# Designing a Minibinder for Glycine Cleavage System H Protein

The target was the glycine cleavage system H protein from Actinomycetes.

Target sequence: MSWPGPPTTKGASVYPNDRKYSPDHEWLKEGAPSRVGITAYAATSLDEAVYVELPQVGAVVTAGVACGEIESVKSVSDLVAPASGTVTAVNDSVVDDPKLATDDPHGEGWLYEIEVTTTDDALMDAPAYESFVAELQ

Starting binder sequence: GESEAEYLRRLRRLFIERYEEMLEEGPVAPELAREVREHIRILQNATLEEQKRNYKKTVELLRRLQRAQREYQERERERERERGGGRGRRRR

Computed backbone of the complex, before any changes:
């Protein structure tokens, strides 16, 4: 359970270098707008999402503070914001089909978009996050 | 891959197994336990379309069970801290 299998799907083994990663296993891809999702490590740990509770459009979220939940049949995890800012969109495809968040966590399974005011100081680049995850196992 | 029908049947099985596991792990308030057992019967007899229509309720009951279990475990940890912190463990 603690070791994900070899990656065979989109982004499963390689954490994309175009974004930053939090210790709570979420990524922030900065842009206009910035996007947030869970990492492949979190997706493997959850197995298959059956429900998501995303922050509402217009909500103000705070880096390091829980702003939602993602659930599988076996477990519930908090969504902990990797940045402070205002939520500008949620991924309706994930709301309608939560499985997408764990099937394609780095791609089509993104969770929400945010207008960032401040990022979390603990964010890591992909190599640092990979090392961080390796130490957890 | 897996067809929609295969996925829905697998998902039904997973939810029912998890409900039964959580009811056995207990304690679960009698009213919640009755709701969950009734929903198990509904899922067992449902067409796949009926299962889809009940999906919100299926997830809602799982969340209520998980919350009840977390609350019970927290009260038990608090009871143990009270016994351990003041009077030695397992004397009550």
């Amino acid at each position: 359970m603690s070791w994900p299998g070899p990656p065979t799907t989109k982004g499963a083994s390689v954490y994309p270098n175009d974004r930053k990663y939090s210790p709570d296993h979420e990524w922030l891809k900065e842009g206009a707008p910035s996007r947030v999702g869970i990492t492949a490590y979190a997706a493997t740990s959850l197995d298959e999402a059956v429900y998501v509770e995303l922050p509402q459009v217009g909500a103000v979220v705070t880096a390091g503070v829980a702003c939602g939940e993602i659930e599988s049949v076996k477990s519930v995890s908090d969504l902990v914001a990797p940045a402070s800012g205002t939520v500008t969109a949620v991924n309706d495809s994930v709301v309608d089909d939560p499985k997408l968040a764990t099937d394609d966590p780095h791609g089509e399974g993104w969770l929400y978009e945010i207008e960032v005011t401040t990022t979390d100081d603990a964010l890591m680049d992909a190599p640092a996050y990979e090392s961080f995850v390796a130490e957890l196992q | 891959g897996e067809s929609e029908a295969e996925y829905l049947r697998r998902l039904r099985r997973l939810f029912i197994e998890r409900y039964e596991e959580m009811l056995e792990e207990g304690p679960v308030a009698p009213e919640l336990a009755r709701e969950v057992r009734e929903h198990i019967r509904i899922l067992q007899n449902a067409t796949l379309e009926e299962q889809k229509r009940n999906y919100k309720k299926t997830v809602e009951l799982l969340r209520r069970l998980q919350r009840a279990q977390r609350e019970y475990q927290e009260r038990e940890r608090e009871r143990e801290r009270e016994r351990g912190g003041g009077r030695g463990r397992r004397r009550r």

All structures here are computer models, and the effects on binding are estimates drawn from them that have not been tested by experiment.

## The first helix and the target's valines

The first candidate carried L11M, which was predicted to improve binding over the starting design. In the binder's first helix, L11 had only grazed target V50, whereas M11 lightly touched target E48, V50 and V73. The longer, more flexible side chain may have fitted this surface better, although binder Y55 lost both its packing against V50 and its hydrogen bond to that residue's backbone. This candidate became the reference, meaning the best design so far and the one on which further edits were made.

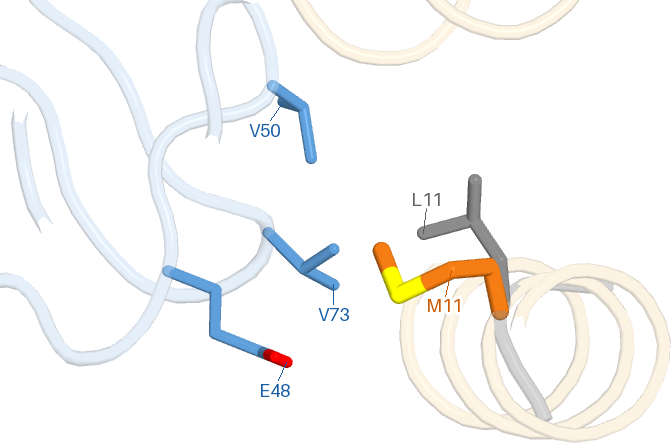
L11M beside target E48, V50 and V73, with the old side chain in gray, the new one in orange and the target's residues in blue. These views use one predicted model apiece and draw its polar contacts as dashes; the description keeps to bonds found in a majority of the models.

With F15M, the binder was expected to bind the target far worse. F15, a turn further along the helix, had rested against target V50 and V73, but the methionine variant could not be placed reliably on the target. A broad, rigid ring probably covered the two valines in a way that a slender chain could not. F15 was retained.

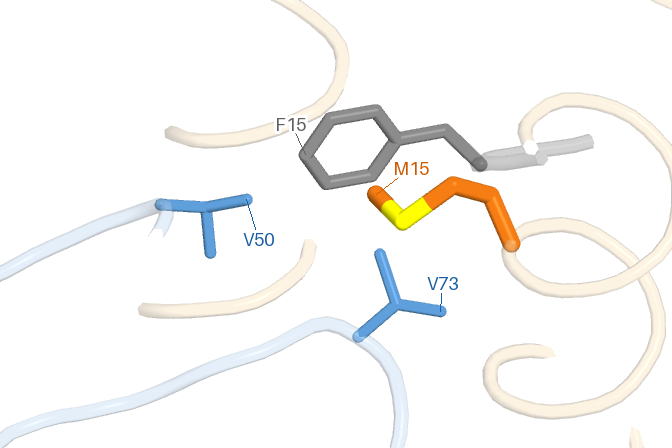
F15M with target V50 and V73.

## The margins of the interface

Carrying R70Y, the modeled complex appeared less stable than the reference. R70, in the binder's third helix, had just brushed target V76. The tyrosine made no lasting contact, while binder L14 gained packing against target V73. These small shifts did not explain the decline, though removing a positive charge may have been unfavorable against so acidic a target. The edit was dropped.

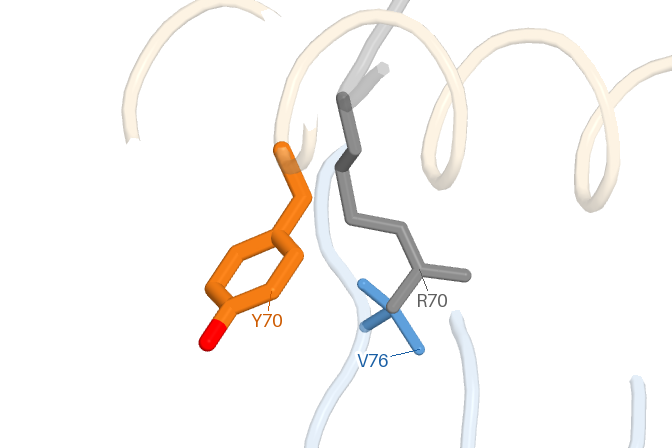
R70Y with target V76.

With E2K in place, the target was predicted to be engaged far worse than by the reference. E2, in the loop at the binder's N-terminus, lay near the like charge of target E48, so reversing its charge might have seemed helpful. Yet the variant had no dependable bound arrangement. The contacts offered no explanation, and E2 stayed.

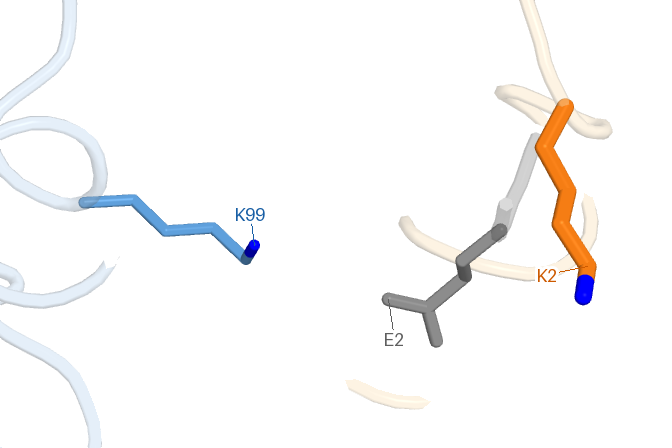
E2K, laid onto the earlier design's pose, with target K99.

## The target loop around V73

In terms of predicted binding, R18P made the binder far inferior to the reference. R18, in the first helix, had packed against target V73 and donated a hydrogen bond to its backbone. With proline, no convincing complex emerged. Proline cannot donate that bond, and because it also lacks a backbone amide hydrogen, it may have distorted the helix. The edit was discarded.

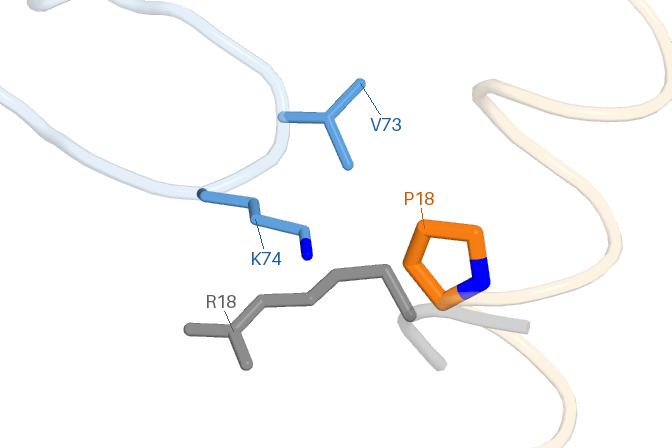
R18P with target V73 and K74.

The Q66R edit produced a large improvement in computed binding. Q66, in the third helix, had simply packed against target V76. R66 formed a salt bridge with target E71, hydrogen-bonded to the backbone of S72, V73 and S75, and packed against S75. Arginine ends in a positively charged guanidinium group that donates hydrogen bonds in several directions, which likely suited an acid lying beside a loop's exposed carbonyls. The candidate became the reference, now holding L11M + Q66R.

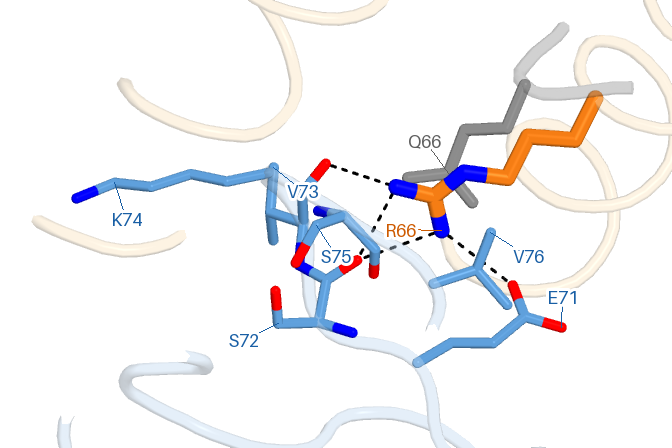
Q66R with target E71, S72, V73, K74, S75 and V76.

When R18P was made on this new reference, the binder was again predicted to bind far worse. This time a complex could be modeled, and P18 packed against target V73 as R18 had. Elsewhere, binder R63 gained a salt bridge to target E69, but binder Y7 lost its packing on target K99, and binder R66 its packing on target S75. Changes so far from the edit were consistent with a disturbed helix shifting the fit. R18 was kept.

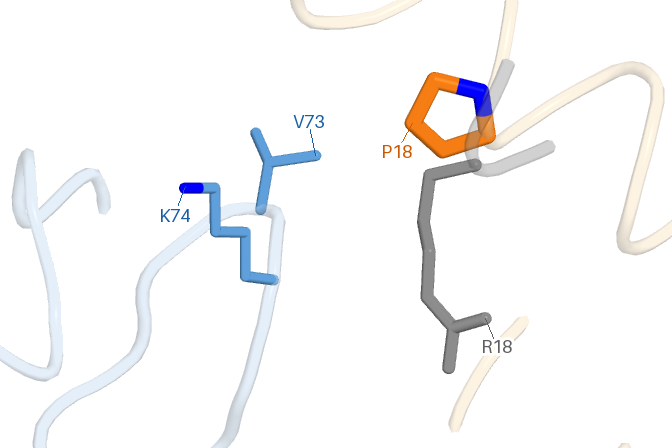
R18P in the design containing R66, with target V73 and K74.

Carrying L14Q, the modeled complex appeared about as stable as the reference. Leucine and glutamine both packed against target V73 from the first helix. The position seemed to tolerate a polar tip, perhaps because the carbon portion of the side chain supplied enough contact. With no clear gain, L14 remained.

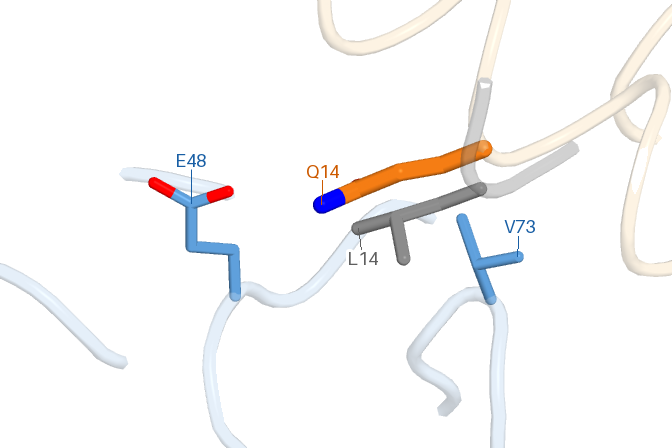
L14Q with target E48 and V73.

## The third helix and target E71

With R63A in place, predicted engagement of the target was far weaker than in the reference. Binder R63 had packed against target Y51 and E71 and formed salt bridges with E53 and E71. Alanine was too short to maintain any of these, and binder R66 also lost its packing on target S75. The arginine apparently contributed both a long packing surface and a charge complementary to the target's acidic strands, and it was retained.

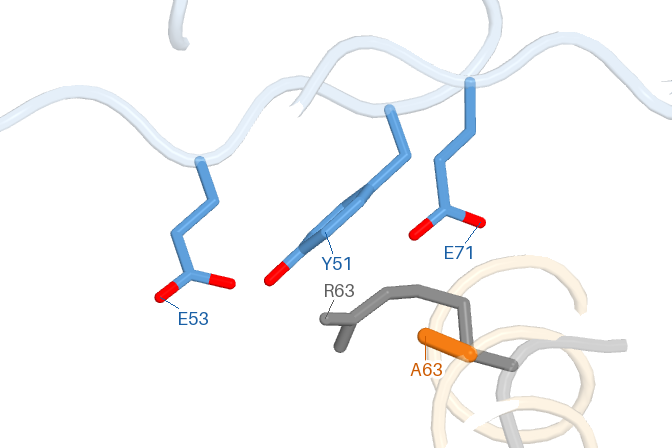
R63A with target Y51, E53 and E71.

As a partner for the target, the R66F candidate was computed to be inferior to the reference. The phenylalanine ring packed against target E71, K74, S75 and V76, but it could form neither the arginine's salt bridge nor its hydrogen bonds to the loop backbone. Broad contact seemed a poor substitute for polar complementarity here, so R66 stayed.

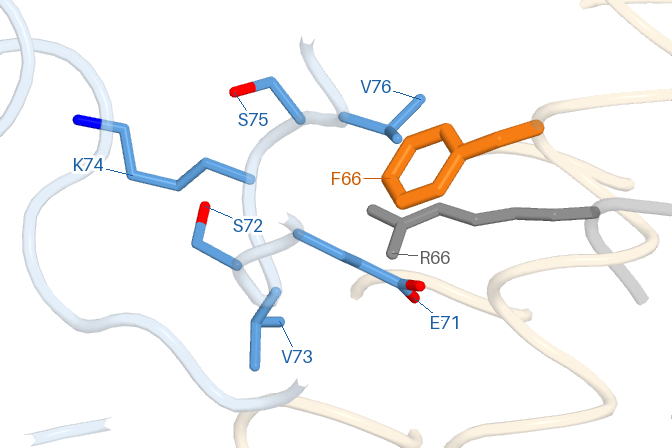
R66F with target E71, S72, V73, K74, S75 and V76.

## The first helix along target D47, E48 and V50

What M11I did to predicted binding was essentially nothing. Where methionine had lightly touched target E48, V50 and V73, isoleucine packed against the two valines, and binder R63 gained a salt bridge to target E69. A branched nonpolar side chain could therefore fit, but its firmer contacts brought no evident advantage. The reference kept M11.

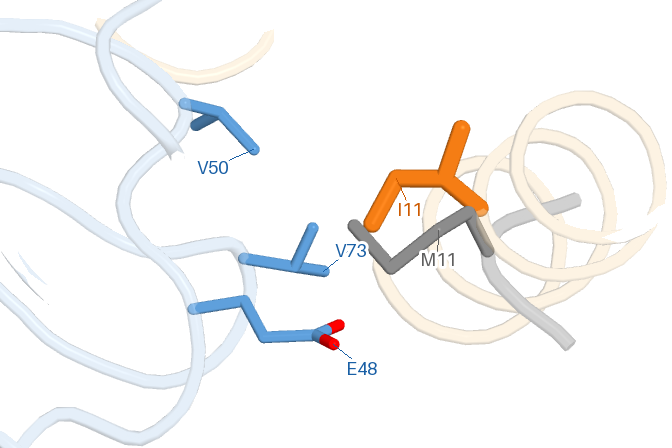
M11I with target E48, V50 and V73.

With Y7R, the binder was expected to bind the target better. Y7, early in the first helix, had packed against target E48 and K99. Arginine preserved that packing and added a salt bridge to E48, at the price of bringing its charge near K99. Binder R10 also gained a salt bridge to target D47, binder M11 packed on target E48, and binder Y55 regained its packing on target V50, while binder R66 lost its packing on target S75. Attraction to the acidic loop presumably outweighed repulsion from the lysine. The reference became Y7R + L11M + Q66R.

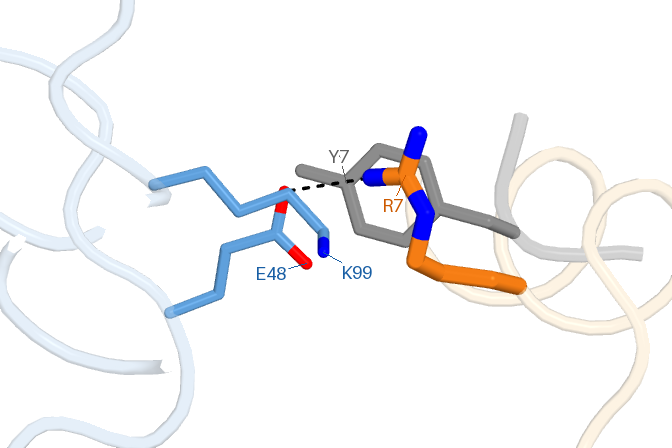
Y7R with target E48 and K99.

Carrying M11F, the modeled complex appeared less stable than this reference. M11 had packed against target E48, and the ring reached D47 and V73 as well. However, binder L14, F15 and V59 lost their packing on target V73, V50 and Y51, respectively. The bulkier residue may have made its own contacts by propping the surfaces apart elsewhere. It was not adopted.

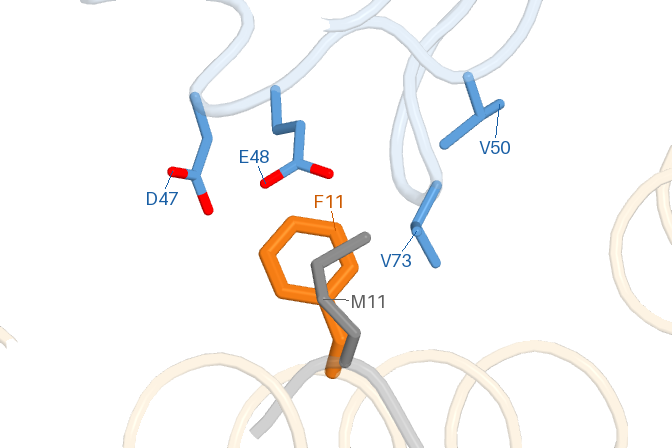
M11F with target D47, E48, V50 and V73.

With F15I in place, the target was predicted to be engaged less well than by the reference. Phenylalanine had spanned target V50 and V73, whereas isoleucine reached only V73. Binder L14 also lost its packing on V73, and binder V59 its packing on target Y51. Together with F15M, this suggested that the site needed the ring's size and shape as well as its hydrophobicity. F15 again remained.

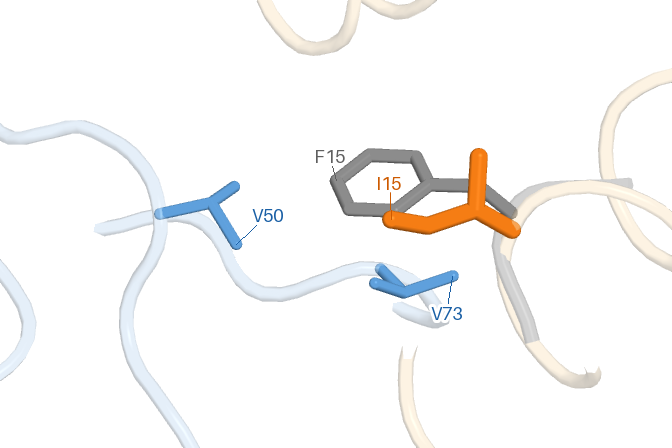
F15I with target V50 and V73.

In terms of expected binding, R10Y left the binder about on par with the reference. In the first helix, R10's salt bridge to target D47 gave way to a tyrosine that hydrogen-bonded to and packed against the same aspartate. Binder R7 gained its own salt bridge to D47, and its charge no longer lay close to target K99, which may have compensated for the loss. The reference kept R10.

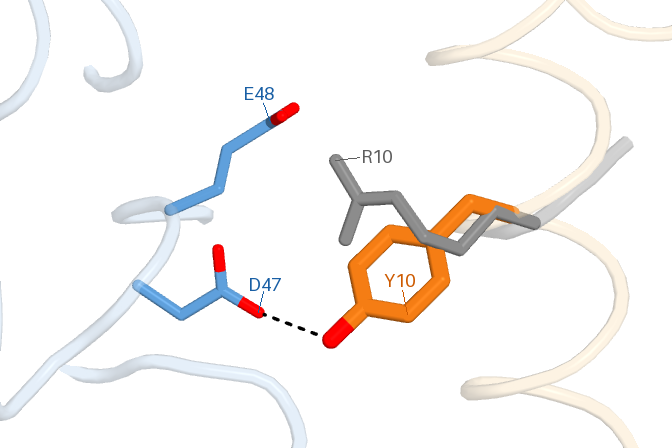
R10Y with target D47 and E48.

## Positions along the third helix

The A68E edit made essentially no difference to computed binding. Neither alanine nor glutamate at this third-helix position was in sustained contact with the target. The added negative charge was probably too far from the target's acids to matter, and the edit was not carried forward.

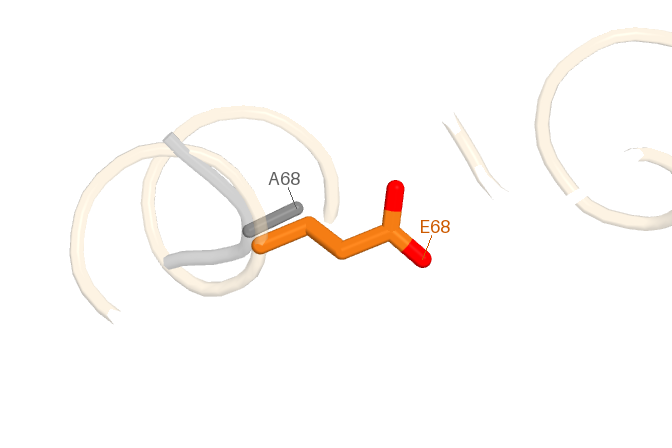
A68E, with no target residue close enough to be drawn.

When R66D was made, the binder was predicted to bind far worse. In the reference, R66 formed a salt bridge with target E71, hydrogen-bonded to the backbone of S72 and V73, and packed against V76. The aspartate variant yielded no trustworthy complex. Its short, negative side chain would be expected to repel E71 and could not donate hydrogen bonds to the loop's carbonyls. R66 was retained.

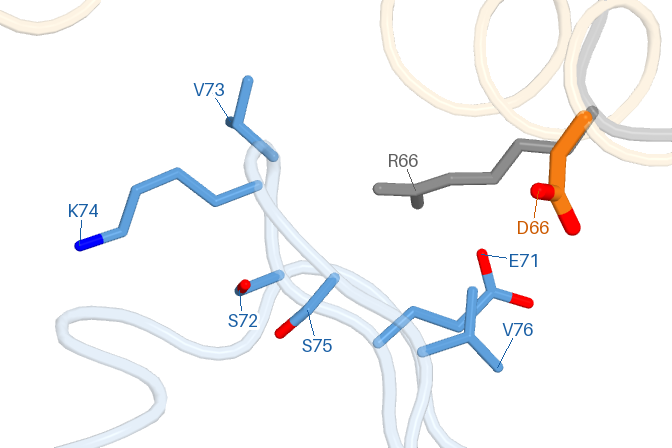
R66D, laid onto the earlier design's pose, with target E71, S72, V73, K74, S75 and V76.

## The surface between target E48 and V73

Carrying M11Q, the modeled complex appeared less stable than the reference. Glutamine exchanged methionine's packing against target E48 for a hydrogen bond to it. That bond may not have repaid the cost of drawing a polar amide out of water beside the target's valines. M11 stayed.

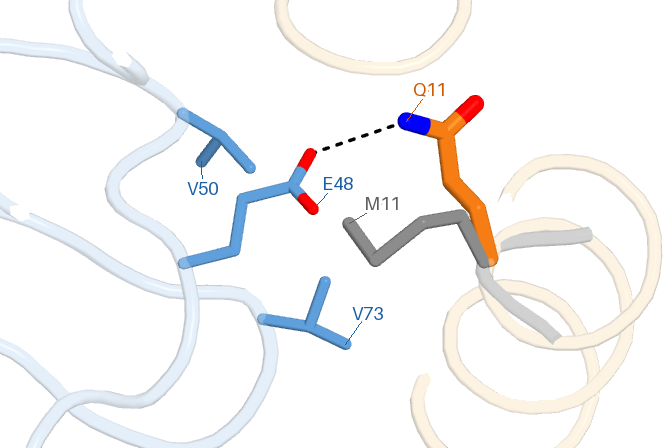
M11Q with target E48, V50 and V73.

## What the target wants from a binder

The best design overall carried Y7R + L11M + Q66R. Its interface was modeled with confidence, and it was predicted to bind far better than the starting design.

Final binder sequence: GESEAERLRRMRRLFIERYEEMLEEGPVAPELAREVREHIRILQNATLEEQKRNYKKTVELLRRLRRAQREYQERERERERERGGGRGRRRR

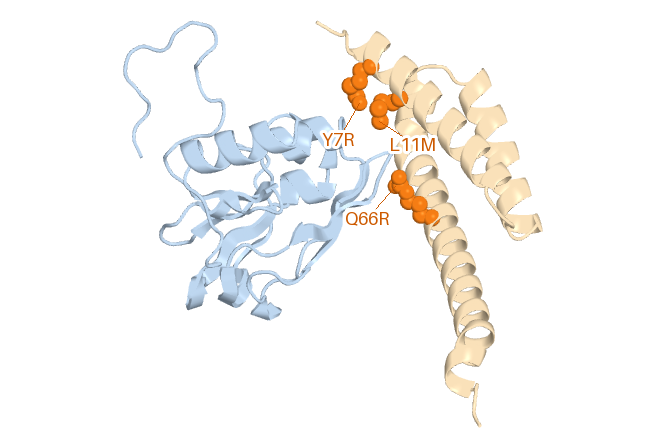
The whole final complex, with the target in pale blue, the binder in pale orange and the side chains that differ from the start as orange spheres.

The predictions favored a nonpolar center flanked by positive charges. At the center, binder F15 covered target V50 and V73, and its ring outperformed both aliphatic replacements. Binder L14 and R18 also rested on V73, while binder Y55 and V59, which were never edited, packed around target V50 and Y51. Binder position 11 did best with methionine or isoleucine. Leucine was less favorable for reasons the contacts left unclear, and both an aromatic ring and a polar amide fared worse than methionine.

On one flank, the models favored arginines at binder positions 63 and 66, both pairing with target E71, with R66 also hydrogen-bonding to the backbone of the adjoining loop. On the other, they favored arginine at position 7 against target E48. There was more freedom at binder position 10, which accepted tyrosine, at 14, which accepted glutamine, and at 68, which accepted glutamate.

The predictions argued against proline at binder position 18, truncation of R63, and an acidic or purely nonpolar side chain at 66. They also favored leaving binder E2 and R70 in place, although neither made a close contact. Positive charge appeared most useful where it could reach a specific acid or backbone carbonyl on the target.